# A nanobody against a SWIM-type domain-containing protein

The target is a SWIM-type domain-containing protein from Methanomicrobiales.

Target sequence: MINPWVLLQSEKRLTGEGRRAIIHAYQERGEKAILAAEHGNVKKYIDFWVVVGRRDEYIVEDGFCTCDDFLYRGGECWHSIAVRIARCCSLFEEFDLYYHEKGTGEQQTIYGDEQNV

Starting nanobody, numbered sequentially: EVQVVESGGGLVQPGGSLRLSCAASGFTFSPNDYAMAWYRQAPGNQHERVAIIFPHDEIRYPDSVKGRFTISRDNAKNTGYLQMNSLKSEDTAVYYCARIRPGRGGGRIKIYWGQGTQVTVSS

Co-folded model of the target and the binder:
Amino acid sequence: MINPWVLLQSEKRLTGEGRRAIIHAYQERGEKAILAAEHGNVKKYIDFWVVVGRRDEYIVEDGFCTCDDFLYRGGECWHSIAVRIARCCSLFEEFDLYYHEKGTGEQQTIYGDEQNV
Amino acid sequence: EVQVVESGGGLVQPGGSLRLSCAASGFTFSPNDYAMAWYRQAPGNQHERVAIIFPHDEIRYPDSVKGRFTISRDNAKNTGYLQMNSLKSEDTAVYYCARIRPGRGGGRIKIYWGQGTQVTVSS
Repeated sequence: MINPWVLLQSEKRLTGEGRRAIIHAYQERGEKAILAAEHGNVKKYIDFWVVVGRRDEYIVEDGFCTCDDFLYRGGECWHSIAVRIARCCSLFEEFDLYYHEKGTGEQQTIYGDEQNV
Repeated sequence: EVQVVESGGGLVQPGGSLRLSCAASGFTFSPNDYAMAWYRQAPGNQHERVAIIFPHDEIRYPDSVKGRFTISRDNAKNTGYLQMNSLKSEDTAVYYCARIRPGRGGGRIKIYWGQGTQVTVSS
């Protein structure tokens, strides 16, 4: 049984062996994580790693995720696995922006709400 | 909607201490489900996150403040804190509290900011 993280760290890319190792270790969570990393759903902002889901976004930080699976049950969720794959294999999009700066649909301000009429 | 107000800033000598408070209201989920972060900005600089506490009390600090700053919260009072010890001149900044709504139940992550509180470390 191959430790997938040793393999991914040494290869720096997601090979067929790496995929099989991830799926063997994590089953469905591994499959979801691989799909997310390969489809560009892992994003890095200055302050957060973010995984983009179908309807939601999740903040992931070393050993933590804002998803319900992690918040209520603990353990490694597929979002955390996806970020780990993405970091090892450079399968993420990186932004020179803070997370709150990424769009205009929310009230986006520099700290302290300096927007006056 | 969530409202955030910082307090506790002021003038302090190098080596001194301050405790900042972050009062919040208007949570739509349990207050414990929100992350809370402290950011700072000095004039002409980019923002820096100096502390974050996630649900279940997972805490992170950058190296620049680790060992000197302590984040905490009292969810019964909807209030969070930043204890700042061994302050240095480079800690001079406006400090902002952020409350981060979880991105679940079809909702997106949203960040609610306070107006900031000035911390000045000077002889």

All structures and binding outcomes here are computed predictions, not measurements.

## The CDR2 and CDR3 loops

Trial 1. Binder Arg60 lies against target Glu61 and hydrogen-bonds to Asp62's backbone; binder Gly103 and Gly106 only graze the target. Would R60W/G103L/G106P mature affinity?

Prediction: No, it erodes affinity, and the start remains the best design so far. No reliable pose emerges. Losing arginine's hydrogen bond may contribute.

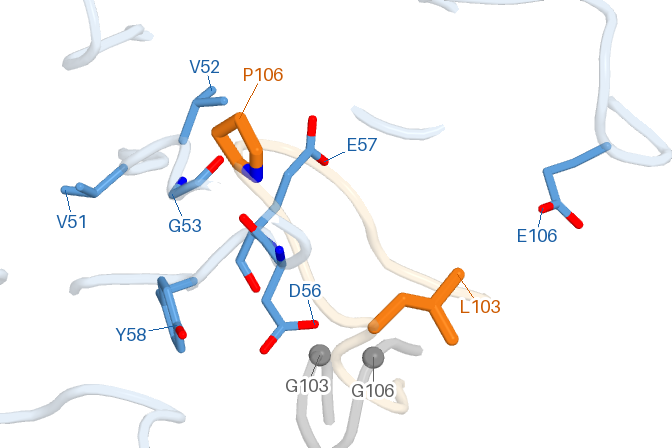
G103L/G106P overlaid on the earlier pose, with old side chains gray, new ones orange and target residues, including Asp56 and Glu57, blue. Each close-up shows one of several predicted models, with close polar atoms joined by dashes; the text goes by what most predictions agree on, which may be fewer bonds.

Trial 2. Binder Ile100 brushes target Phe48 and Ile59, while binder Gly103 makes little contact and Lys110 no lasting one. Is binding better after I100W/G103K/K110N?

Prediction: No, it is worse. The binder cannot be placed confidently, so the cause is unclear.

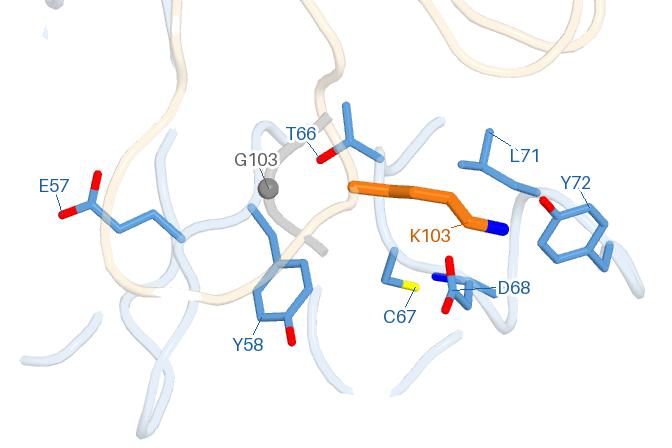
G103K overlaid on the earlier pose, near target Glu57, Tyr58 and Asp68.

Trial 3. Binder Phe54 rests on target Ile59, Glu61 and Phe64; binder Ile100 and Ile111 make marginal contact. Does F54M/I100L/I111L enhance binding?

Prediction: No, binding is diminished. The pose is uncertain, but flexible methionine may replace a flat ring poorly.

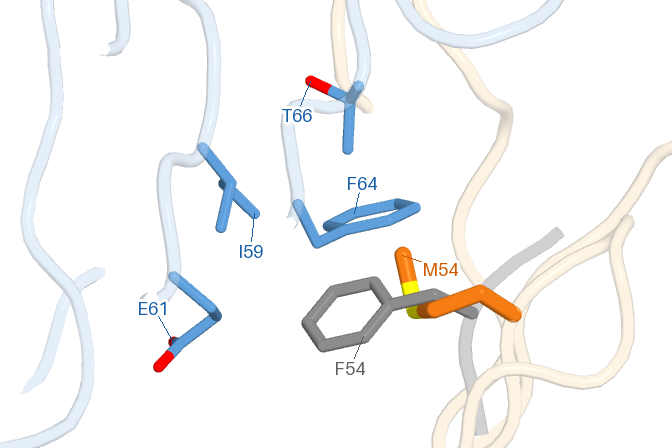
F54M beside target Ile59, Glu61, Phe64 and Thr66.

Trial 4. Binder Ile52 meets target Phe48, while binder Gly103 and Gly106 skim the stretch around target Asp56. Could I52L/G103Y/G106A boost binding?

Prediction: No, it likely reduces binding. Without a dependable pose, contacts offer no explanation.

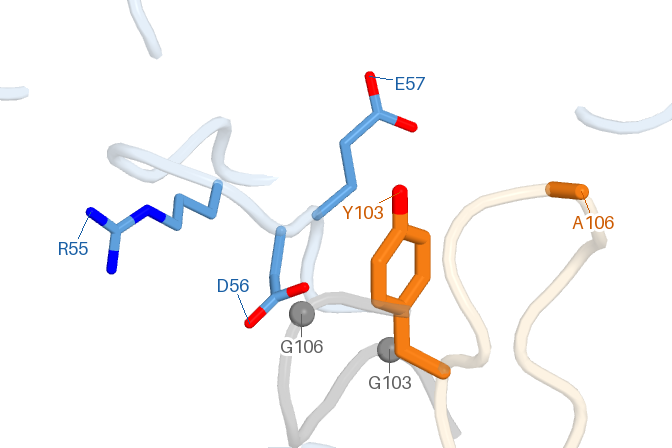
G103Y/G106A near target Arg55, Asp56 and Glu57.

Trial 5. Binder Arg104 forms a salt bridge with target Asp68 and a hydrogen bond with Tyr72. Would R104H be an upgrade?

Prediction: No, more of a wash, so it is not kept. Histidine hydrogen-bonds to both partners, perhaps offsetting losses in the shifted pose, including binder Arg108's salt bridge to target Glu57.

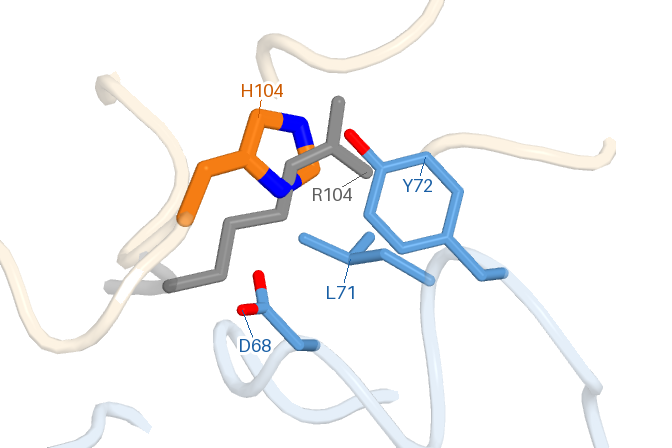
R104H near target Asp68 and Tyr72, with the old binder overlaid on the new pose.

Trial 6. Binder Glu58 scarcely reaches target Phe64. Is E58L likely to gain or lose affinity?

Prediction: Likely neither. Leucine settles against Phe64, but the pose shifts and binder Pro55 loses contact with target Phe64 and Leu71, possibly cancelling the benefit.

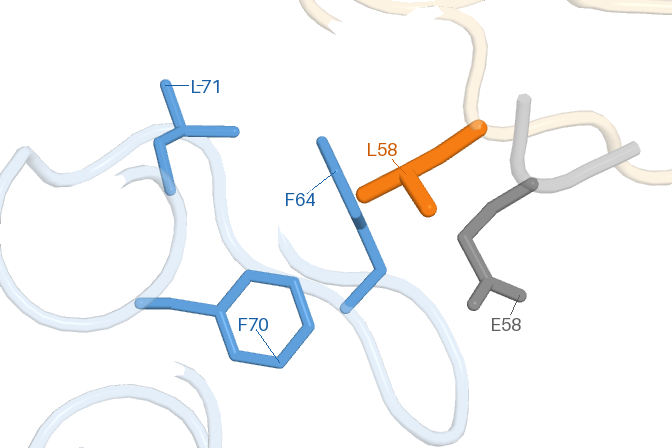
E58L beside target Phe64, Phe70 and Leu71.

Trial 7. Binder Gly103 grazes target Asp56, Glu57 and Tyr58. Would G103W mature affinity?

Prediction: No, affinity stays flat. The pose adjusts and tryptophan reaches target Val117, suggesting that bulk is tolerated here but unrewarded.

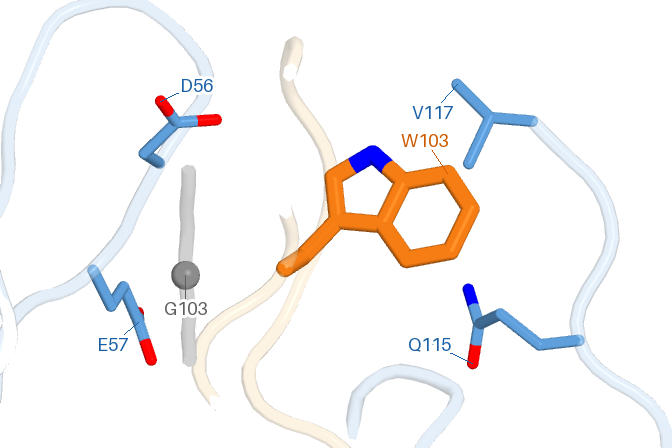
G103W near target Asp56, Glu57 and Val117.

Trial 8. Binder Phe54 and Arg60 both contact target Glu61, and binder Pro102 brushes target Thr66. Is binding better after F54N/R60Q/P102Q?

Prediction: No, it is worse. No trustworthy pose results. Small, polar asparagine may sacrifice the ring's packing, although its effect is not isolated.

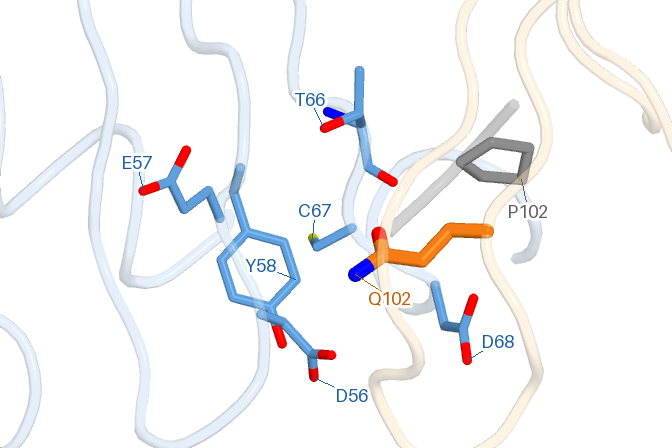
P102Q near target Tyr58, Thr66 and Asp68.

Trial 9. Binder Arg104 pairs with target Asp68; binder Asp33 and Gly107 lightly touch target Tyr72 and Asp56, respectively. Does D33I/R104P/G107E enhance binding?

Prediction: No, binding is diminished, and the start still leads. The pose is unresolved. Removing a positive charge from CDR3 and adding a negative one may suit this acidic surface poorly.

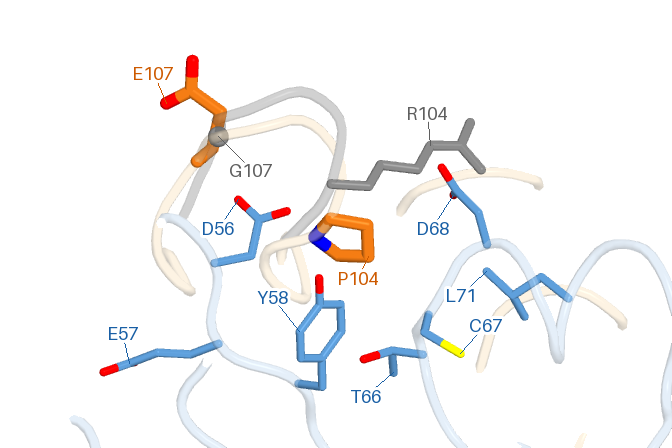
R104P/G107E near target Asp56, Glu57 and Asp68.

## The surface around target Glu61 and Phe64

Trial 10. Binder Glu58 sits at the edge of target Phe64, hardly touching it. Could E58F boost binding?

Prediction: Yes, it likely boosts binding, and this becomes the best design so far. The new ring lies against Phe64, and binder Gly103 gains a backbone hydrogen bond with target Glu57. Leucine also removes the charge without helping, so the aromatic surface probably matters.

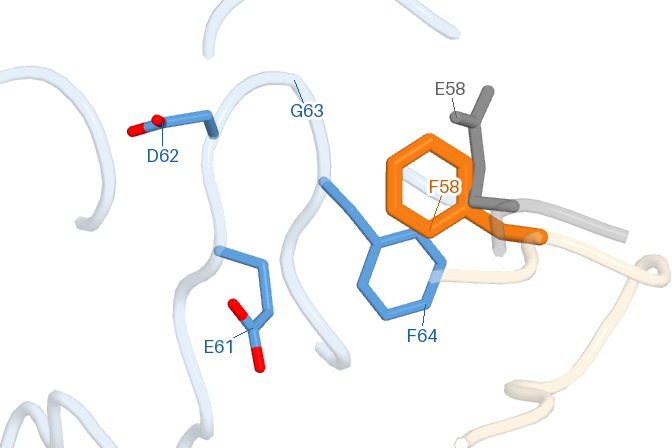
E58F beside target Glu61, Asp62 and Phe64.

Trial 11. Binder Phe54 now covers target Ile59, Glu61, Phe64 and Thr66. Would adding F54Y be an upgrade?

Prediction: Yes, an upgrade, and it is carried forward. Tyrosine preserves the packing and adds a hydrogen bond to Glu61. Its hydroxyl likely suits a site where a carboxylate borders hydrophobic side chains.

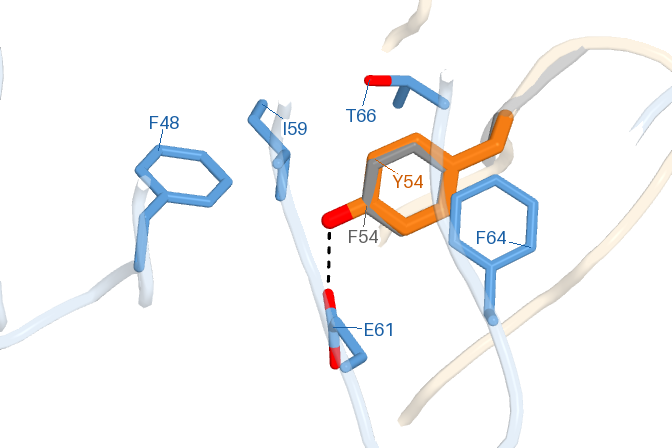
F54Y among target Ile59, Glu61, Phe64 and Thr66.

Trial 12. Binder Arg60 hydrogen-bonds to the backbone of target Asp62. Is R60G likely to gain or lose affinity?

Prediction: Likely to lose affinity, so arginine stays. Glycine makes no lasting contact, and the missing hydrogen bond is a plausible cause.

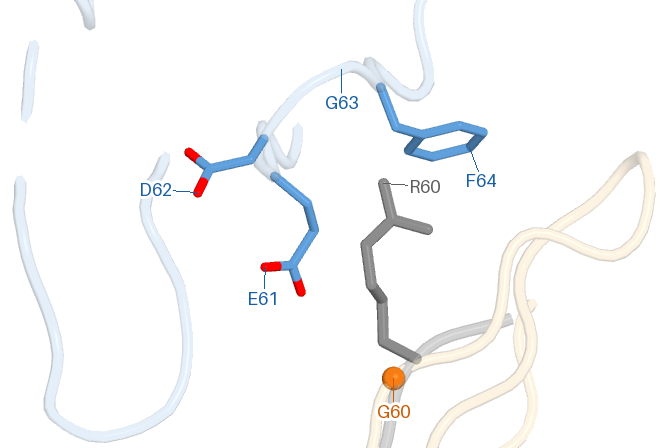
R60G near target Glu61 and Asp62.

## The loops facing target Glu57, Thr66 and Leu71

Trial 13. Binder Arg108 leans on target Glu57, close to the like charge of target Lys102. Would R108K mature affinity?

Prediction: No, affinity stays flat, and the mutation is dropped. Lysine keeps the Glu57 contact, suggesting that either long, basic side chain serves.

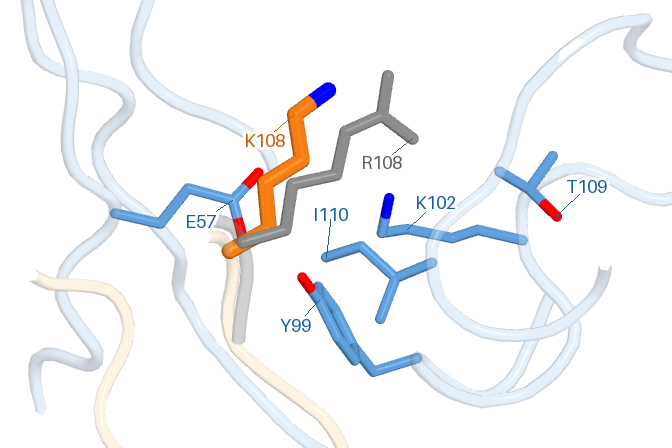
R108K near target Glu57, Tyr99 and Lys102.

Trial 14. The backbones of binder Gly103 and Gly105 hydrogen-bond to target Glu57 and Asp56, respectively; binder Gly107 makes only glancing contact. Is binding better after G103N/G105D/G107N?

Prediction: No, it is worse. Binder Asn103 adds hydrogen bonds, but Asp105 approaches target Asp68, and the shifted pose costs binder Tyr54 its contacts with target Ile59 and Thr66. Repulsion and lost packing may outweigh the new bonds.

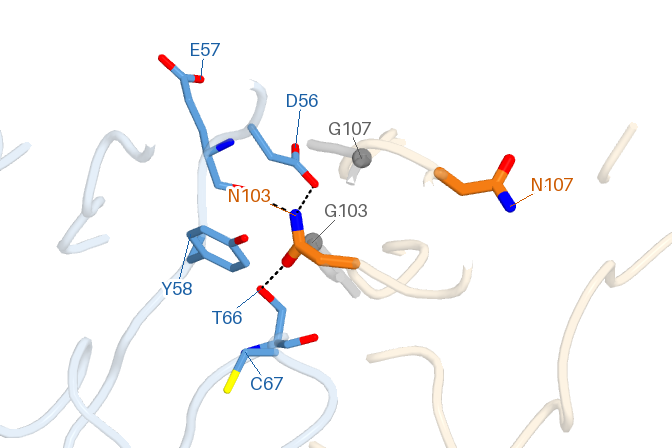
G103N/G107N near target Asp56, Glu57 and Thr66, with the old binder overlaid on the new pose.

Trial 15. Binder Tyr54 hydrogen-bonds to target Glu61. Binder His56 touches target Leu71 and Tyr72, bonding to the former's backbone, while binder Lys110 has no steady partner. Does Y54F/H56G/K110A enhance binding?

Prediction: No, binding is diminished. Phenylalanine still packs but loses the hydrogen bond, and neither glycine nor alanine engages the target. Given trial 11, the missing hydroxyl probably contributes.

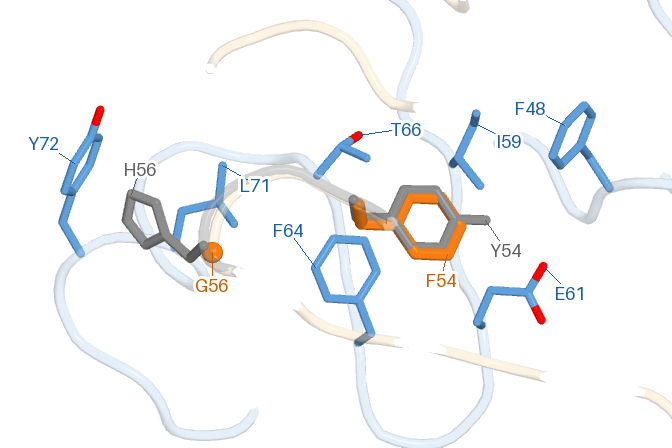
Y54F/H56G near target Glu61, Phe64 and Leu71.

Trial 16. Binder His56 bonds to target Leu71's backbone, binder Pro102 lacks a steady contact, and binder Gly106 skims target Arg55 and Asp56. Could H56I/P102L/G106P boost binding?

Prediction: Yes, it likely boosts binding, and all three mutations are kept. Isoleucine meets target Phe64 and Leu71, leucine meets Thr66, and proline grazes Arg55. As the pose shifts, binder Arg60 trades its hydrogen bond for a salt bridge with target Asp62, and binder Gly107 bonds to target Arg55, backbone to backbone. Hydrophobic packing and a stiffer loop may both help, but no single mutation can be credited.

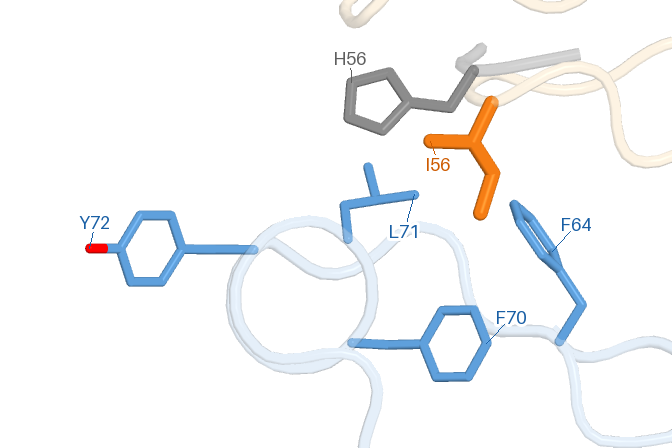
H56I beside target Phe64, Phe70, Leu71 and Tyr72.

Trial 17. Binder Arg104 forms a salt bridge with target Asp68. Would R104Q be an upgrade?

Prediction: No, more of a wash, so arginine remains. Glutamine only brushes target Arg55 and Asp56, while binder Gly105 gains a backbone hydrogen bond to the latter. The salt bridge appears dispensable.

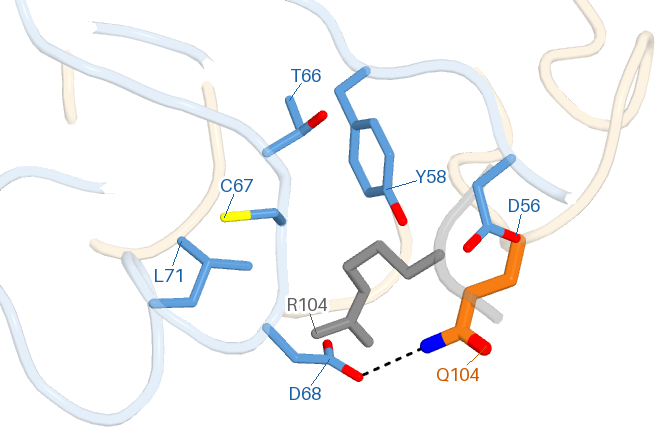
R104Q near target Asp56 and Asp68.

Trial 18. Binder Pro55 grazes target Phe64 and Leu71, binder Arg104 pairs with target Asp68, and binder Gly105 skims target Arg55 and Asp56. Is P55W/R104W/G105W likely to gain or lose affinity?

Prediction: Likely to lose a great deal. None of the tryptophans finds a steady contact, and binder Arg60 and Arg104 lose their salt bridges. The combined bulk may disturb how the loops sit.

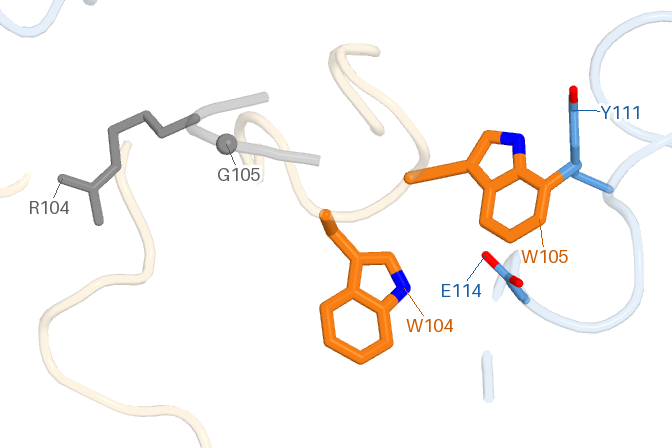
R104W/G105W with target Tyr111 and Glu114, the old binder overlaid on the new pose.

## The whole interface

The best design overall comes from trial 16. It carries F54Y/H56I/E58F/P102L/G106P and is predicted to bind far better than the start.

Final sequence: EVQVVESGGGLVQPGGSLRLSCAASGFTFSPNDYAMAWYRQAPGNQHERVAIIYPIDFIRYPDSVKGRFTISRDNAKNTGYLQMNSLKSEDTAVYYCARIRLGRGPGRIKIYWGQGTQVTVSS

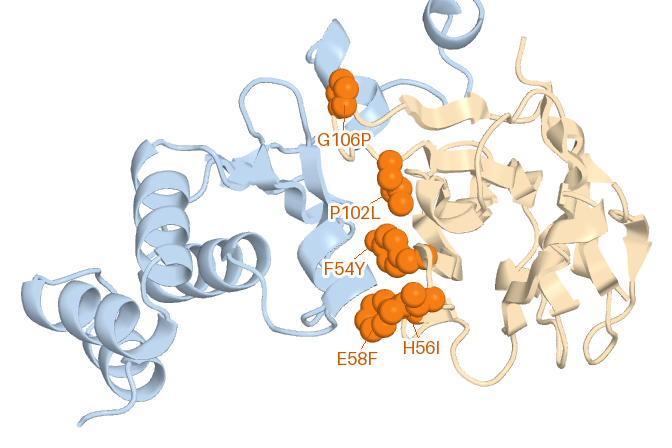
The final complex, with the target pale blue, the binder pale orange and side chains changed from the start as orange spheres.

The predictions favor aromatic CDR2 side chains around target Phe64: phenylalanine at binder position 58, and tyrosine at 54, which also hydrogen-bonds to target Glu61. They favor keeping binder Arg60 beside target Asp62. Binder Ile56, Leu102 and Pro106 are favored as a set, while positions 104 and 108 tolerate the polar or basic replacements tried singly.

Unmutated positions also carry the modelled interface, though their preferences are untested. Binder Tyr39 and Arg49 make polar contacts with target Asp47 and Glu61, respectively, and binder Ile52, Ile109 and Trp113 supply hydrophobic packing.

The predictions argue against stripping the side chain from binder position 60. More tentatively, because these mutations come in groups, they disfavor losing the ring at 54, adding acidic residues to CDR3 near target Asp56 and Asp68, and crowding the loops with several tryptophans.